Scientist: The target is the DUF5017 domain-containing protein from Pinibacter, possibly just one domain of it: MKTKGLLFGLIAIVSTFTLGSCKKDNTPSNSFSYNSQSYETLYAFGAGESSGSASYTDVTFLSYNPTLSATTTKVSAGFIEFGSFPLAAGTYTYKAFDDPAFDATKNFADADFGINMNFKDGDYDDASGTQLNEADITSGTITVEKSGDVYTFTYNITYKTGTVSGRYNGKVTGL

The starting nanobody, numbered sequentially along its chain, is: DVQLQASGGGSVQAGGSLRLSCVASQNISSLPIMGWYRQVPGSQRERVALIKVVVTSYAGSVEGRFTISRDNAKNSIYLQMNNLKPEDSAVYYCRASGTQIYWGQGTQVTVSS

Co-folded model of the target and the binder:
């Protein structure tokens, strides 16, 4: 479980980056880009609830599977919170939570991304790498599609420092 | 299933500090979302602080005063609450989320003027 033998995953990531030269025909479908760099997010986890008049669905996109032993030393991740449960398909546009026109059926206010953060023994250092925080969002769109138990998220979120564009297609563990 | 045990609540004067603890019955390091929520009677439960896999976020009303942390070796999360105000009085609940949402039982925090 706490094995060091999975350095293969790290080596494969480095080898793919070196061999792939990010301009090849086979662009990763489950990834996001920021400042012309792509970061894989092969796994997605979600949870949500409705409590009285409050509802939410949280979705996390990860560069690694946290249910498996891993020896990766860097991780990238995205987090999006929707104000509804169950999560409805549709297009959500950015509005600050305190905007009087905020409508959870049409808007999102919370999306965070971490890029190349140090990672050791299930712990990550969010003071390392690059952090993109919801307080810095200036605009954005997230489209959610659902077919059976398969989701497609397509997002384009502009922060003060740049734009995150990404996509995830697959099951979301927990939804 | 995961059982969460919250503790550390109590009564304190405004300006004081408390540290809440939440211990899980099993390994929670793989869970993507962990955090603290609070609820005043008659109101909706509200988020206080979340650890979201690779980022940490706080409600605006507590930012700079509260700190969430995690100790994976002890299967625990904590909420350090400094410079407490009467409006911080509530029942505090810990949460861990993965394929299901797990809640601890609440711990009461009461801040007097």

Colleague: All the structures, and every rise, fall or lack of change in binding, are computational estimates rather than measurements.

Scientist: What does V54Y+S97I do to the starting design?

Colleague: Computed binding goes down. Binder Val54, in CDR2, rests against target Ala77, Gly114 and Met117, while Ser97, in CDR3, only grazes target Ala47. Both replacements add bulk, but the variant has no reliable placement, so neither can be singled out. The starting design stays as the template.

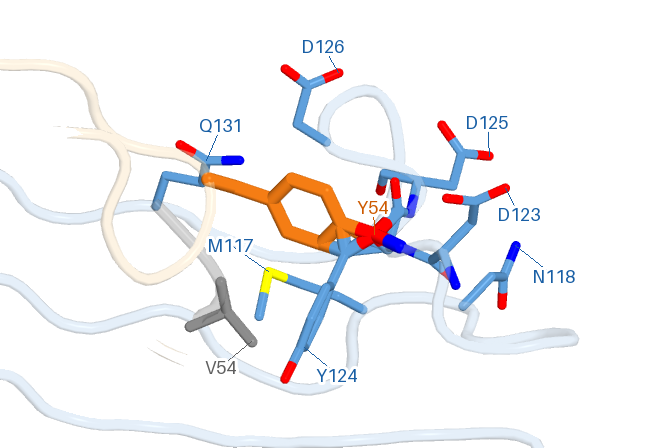
V54Y near target Met117, Tyr124 and Gln131, with the old side chain gray, the new one orange and target residues blue. These views use one predicted model apiece and draw its polar contacts as dashes; the text follows the consensus of the predictions, so the two can differ.

Scientist: And K52W+I101A?

Colleague: Computed binding is about level. In CDR2, Lys52 forms salt bridges with target Asp110 and Asp112. Tryptophan gives those up, keeps target Phe79 and adds Phe45, Gly46, Asp58 and Thr60 as the nanobody shifts. In CDR3, alanine loses the hold Ile101 has on target Ala47, Gly48, Glu49 and Tyr56. Gains and losses may cancel, and the template is unchanged.

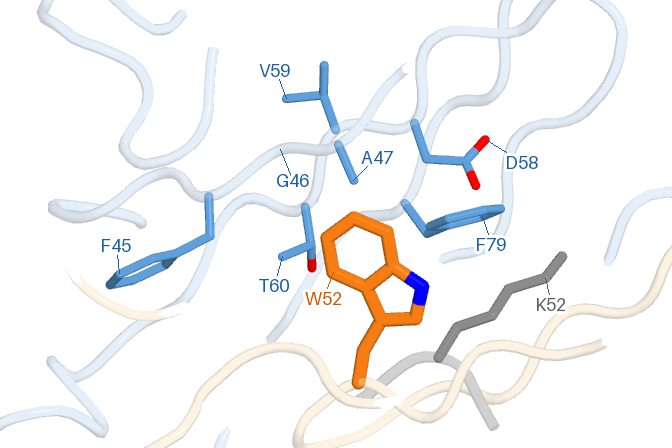
K52W with target Phe45, Asp58, Thr60 and Phe79.

Scientist: What about T99Y+I101L, both in CDR3?

Colleague: Again, computed binding hardly moves. Tyr99 lies against target Thr67 and Thr173, where threonine only brushes Thr173 and Gly174. Leu101 keeps target Ala47 and Glu49 but lets go of Gly48 and Tyr56. It looks like an even trade, and neither mutation is kept.

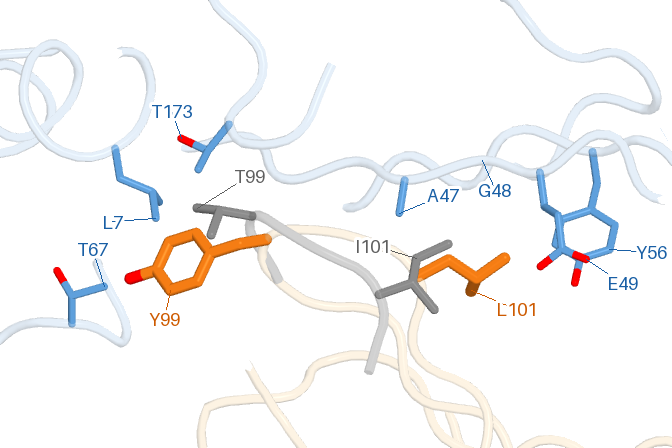
T99Y+I101L with target Ala47, Glu49, Thr67 and Thr173.

Scientist: How does V54I+R95V fare?

Colleague: It is computed to be strongly unfavorable and is dropped. In the template, Arg95 of CDR3 leans on target Tyr56 and pairs with Asp58, a salt bridge valine cannot make. That is a plausible cost, but position 54 also grows, and the variant's binding mode is too uncertain to separate the two.

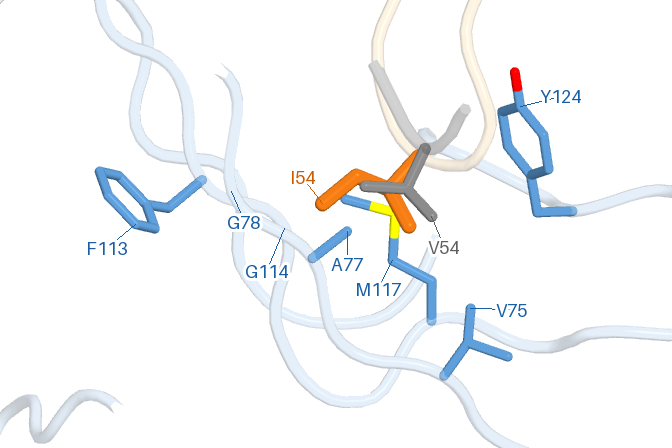
V54I laid onto the template's pose, near target Ala77, Gly114 and Met117.

Scientist: What happens with V54L alone?

Colleague: Computed binding goes down, so valine stays. Leucine is just as suited to nonpolar neighbors like target Ala77 and Met117, but it is longer and branches farther out. Shape may matter in this template, though there is no trustworthy pose to show why.

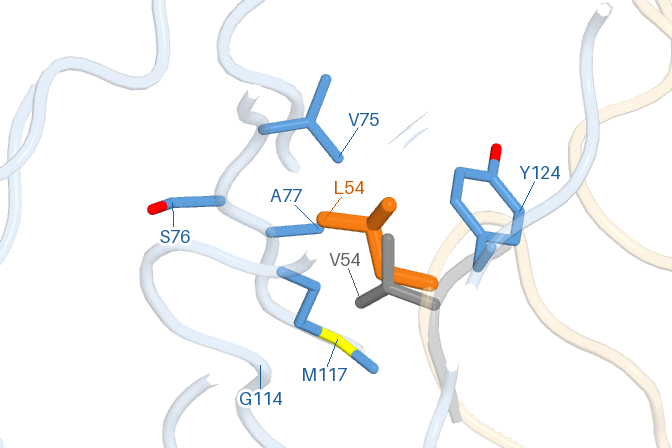
V54L near target Val75, Ala77, Gly114 and Met117.

Scientist: The next step is V55Y+R95Y+S97L+G98T.

Colleague: That set is computed to be unfavorable and is discarded. It enlarges CDR2's Val55, which sits against target Asp112, along with Ser97 and Gly98, which skim the target near Ala47. It also removes the charge that pairs binder Arg95 with target Asp58. The complex cannot be modelled with confidence, so the cause stays open.

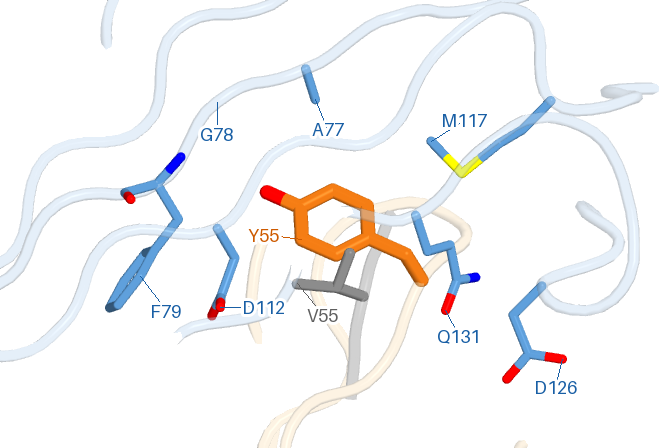
V55Y near target Phe79, Asp112 and Gln131.

Scientist: And V53T+I101V?

Colleague: Computed binding falls, and the template stands. Val53, in CDR2, nestles against target Leu62, Ala77 and Tyr124, with a backbone hydrogen bond to that tyrosine. Threonine would bring a hydroxyl into this oily patch, while valine shortens the side chain at binder position 101. Either could cost something, but the variant's placement is uncertain.

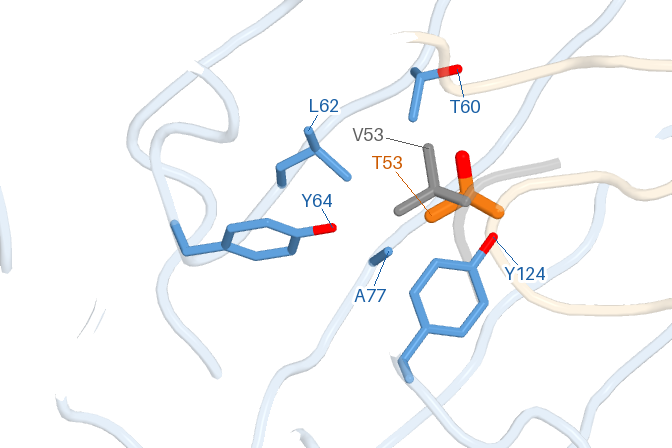
V53T near target Leu62, Ala77 and Tyr124.

Scientist: What does S30N+P32L do in CDR1?

Colleague: Computed binding goes up sharply, and this becomes the template. Asn30 touches target Pro66 just as serine does. Leu32 trades proline's contact with target Thr60 for the hydrophobic group of Phe45, Leu62 and Pro66, while binder Ile33 takes over Thr60. Burying leucine there is the likeliest explanation, although the two mutations are not tested separately.

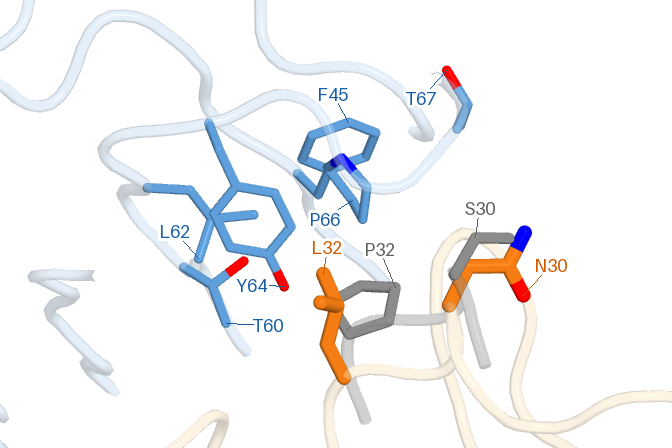
S30N+P32L with target Phe45, Thr60, Leu62 and Pro66.

Scientist: From there, what about L32Y+K52N?

Colleague: Computed binding drops steeply, so both are left behind. Tyr32 keeps target Phe45 and Pro66 but exchanges Leu62 for Thr60. Asn52 still touches target Phe79 and hydrogen-bonds to Asp112, yet loses the salt bridges lysine makes here with Asp110, Asp112 and Glu134. A poorer hydrophobic fit and the missing charge could both contribute.

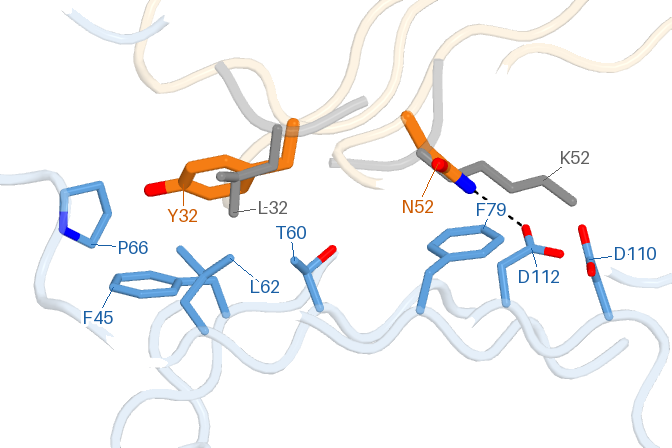
L32Y+K52N with target Phe45, Leu62, Asp110 and Asp112.

Scientist: What comes of G98I?

Colleague: It is computed to be favorable and joins the template. Glycine, with no side chain, merely skims target Gly46 and Ala47, whereas isoleucine reaches Phe45. CDR3 thus meets the same aromatic ring as binder Leu32, probably burying more nonpolar surface. Elsewhere, binder Ile51 gains contact with target Tyr124, and binder Arg95 slips off target Tyr56.

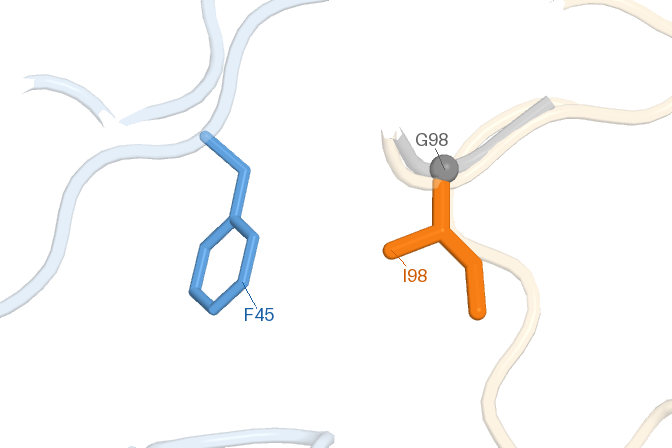
G98I with target Phe45.

Scientist: And V55A, back in CDR2?

Colleague: Computed binding goes down a long way. In this template, Val55 fits against target Asp112, Phe113 and Gln131, and alanine reaches only Asp112. Binder Lys52 also loses its salt bridge to target Glu134. As a lone mutation, this suggests that valine's branches fill an important space and may steady the loop. Valine stays.

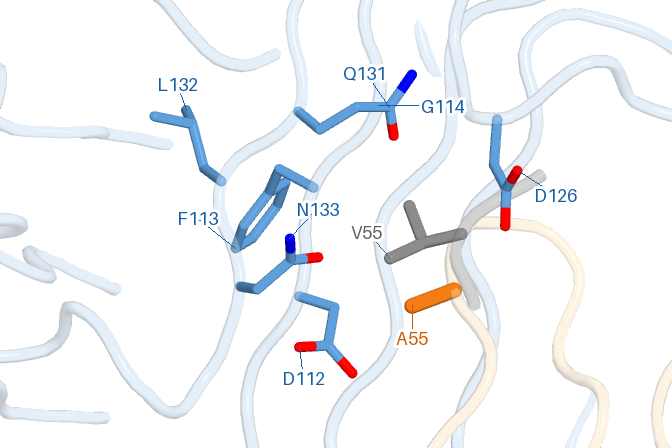
V55A with target Asp112, Phe113 and Gln131.

Scientist: How does I98V compare with the template?

Colleague: Computed binding is essentially unchanged. Valine still reaches target Phe45, so isoleucine's extra carbon seems dispensable as long as the ring is contacted. The template keeps Ile98.

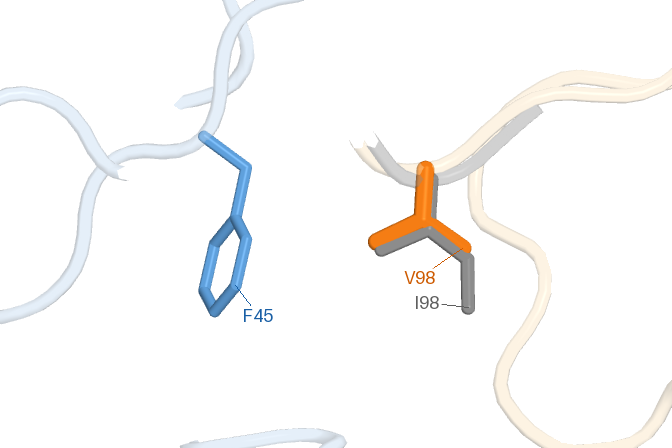
I98V with target Phe45.

Scientist: What about L31M+M34L+S57T+Q100E?

Colleague: Computed binding goes up, and all four enter the template. CDR1 positions 31 and 34 have no stable target contact before or after. Thr57, in CDR2, grazes target Asp112 and Asn133 much as serine does, and Glu100, in CDR3, loses glutamine's faint touch on target Ala47. Elsewhere, binder Val53 gains target Tyr64 and framework Trp103 settles against target Glu49, while other contacts disappear. The contacts don't clearly explain the gain, which may be indirect.

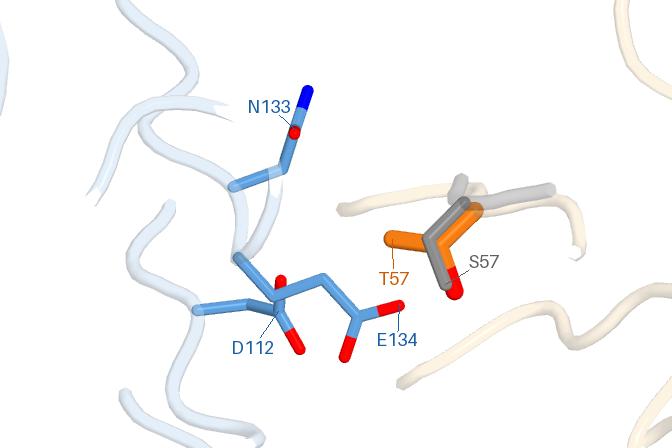
S57T with target Asp112, Asn133 and Glu134.

Scientist: What does K52W+T99W do on that background?

Colleague: The pair is computed to be highly unfavorable and is not kept. Trp52 spreads over target Ala77, Gly78, Phe79, Asp112 and Phe113, but forfeits the salt bridges to Asp110 and Asp112, and binder residues 53 to 55 each lose a partner. Trp99 adds target Phe45 and Thr67 to threonine's Thr173 and Gly174. More contact evidently need not help. Lost charge and a disturbed CDR2 may be responsible, but K52W is part of a neutral pair in the starting design, so background or the accompanying mutation matters.

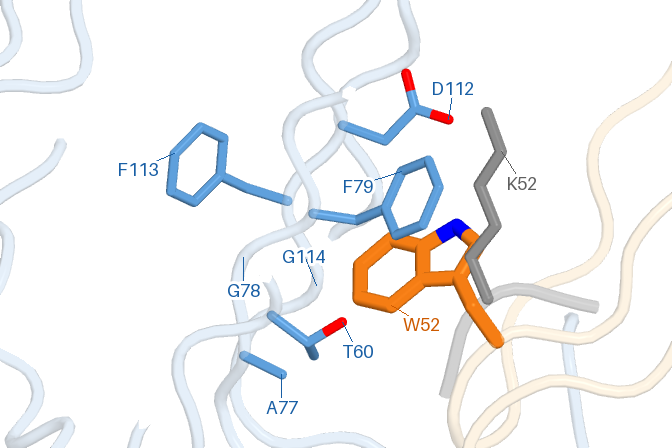
K52W with target Ala77, Phe79, Asp112 and Phe113.

Scientist: And V54L in the current template?

Colleague: This time the computed effect is neutral. Val54 now sits among target Val75, Gly114, Met117, Phe119 and Tyr124. Leucine keeps those, adds Ser76 and Ala77, and makes a backbone hydrogen bond to target Gln131. Since the same mutation lowers computed binding in the starting design, tolerance probably depends on how the loop is seated. Valine remains.

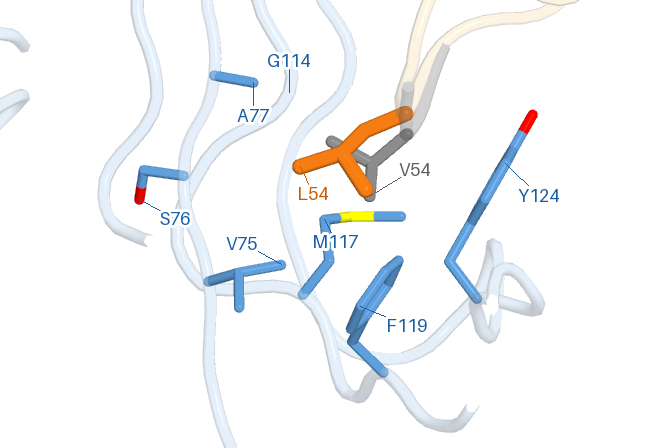
V54L with target Val75, Met117, Phe119 and Tyr124.

Scientist: What is the effect of S29T+N30G+I51L+T99E?

Colleague: Computed binding declines, so the template holds. In CDR1, residue 29 moves from target Asp121 to Gly122, and residue 30 still just brushes Pro66. In CDR2, residue 51 stays at the fringe of target Tyr124. Glu99 keeps target Thr173 and Gly174 but gains no salt bridge. Extra negative charge may suit this acidic face poorly, though the contacts identify no single cause.

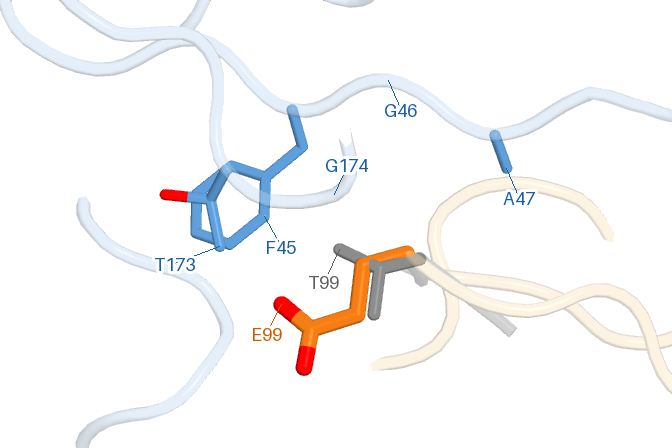
T99E with target Phe45, Thr173 and Gly174.

Scientist: And N30G+I98K?

Colleague: Computed binding stays about where it is, and the template is retained. Gly30 grazes target Pro66 as asparagine does, suggesting that this side chain contributes little. Lys98 keeps target Phe45 and adds Pro66, presumably using its hydrocarbon stem much as isoleucine uses its branches.

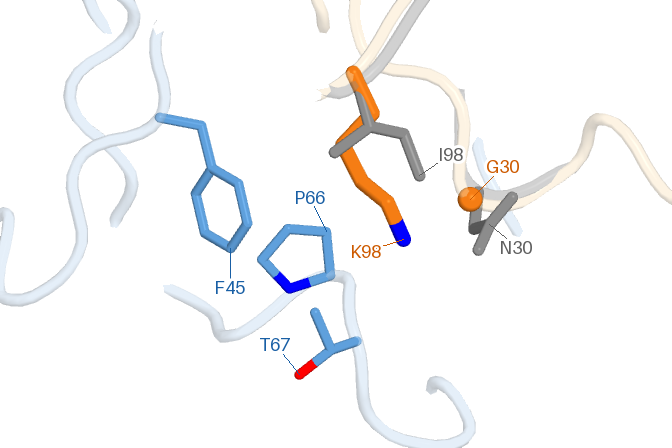
N30G+I98K with target Phe45 and Pro66.

Scientist: Which design comes out best overall?

Colleague: The one carrying S30N+L31M+P32L+M34L+S57T+G98I+Q100E. Its computed binding is far above that of the start, and its interface is predicted with confidence. Its sequence is: DVQLQASGGGSVQAGGSLRLSCVASQNISNMLILGWYRQVPGSQRERVALIKVVVTTYAGSVEGRFTISRDNAKNSIYLQMNNLKPEDSAVYYCRASITEIYWGQGTQVTVSS

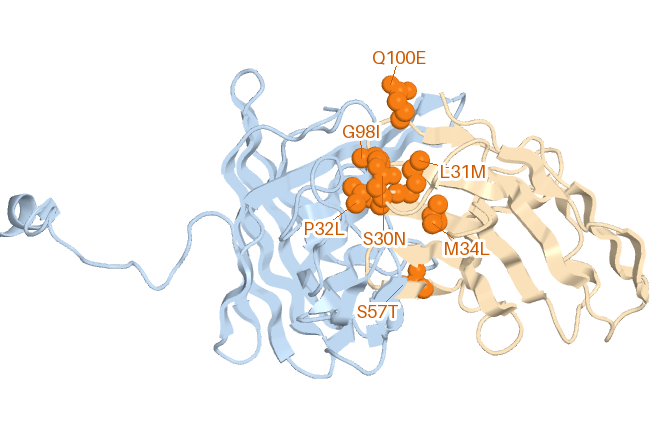
The final complex, with the target pale blue, the binder pale orange and side chains that differ from the start as orange spheres.

Scientist: So what does this target want from a binder?

Colleague: The predictions favor hydrophobic side chains of moderate size, flanked by positive charges. Binder Leu32 covers target Phe45, Leu62 and Pro66. Position 98 does better with a side chain that reaches target Phe45, and isoleucine, valine and apparently lysine all serve. In CDR2, Val53 meets target Leu62, Tyr64 and Ala77, Val54 meets Val75, Met117, Phe119 and Tyr124, and Val55 meets Asp112 and Phe113. Binder Ile101 and Trp103 hold the patch around target Glu49.

For the acidic residues, the modelled interface pairs binder Lys52 with target Asp110 and Asp112, Arg95 with Asp58, and framework Arg47 and Arg70 with Asp110 and Asp123, respectively.

The clearest thing to avoid is shrinking Val55 to alanine. Enlarging Val54 brings no predicted gain. The predictions also argue against giving up Lys52 or Arg95, putting tyrosine at 32 or making 53 polar, though that evidence comes only from combined mutations.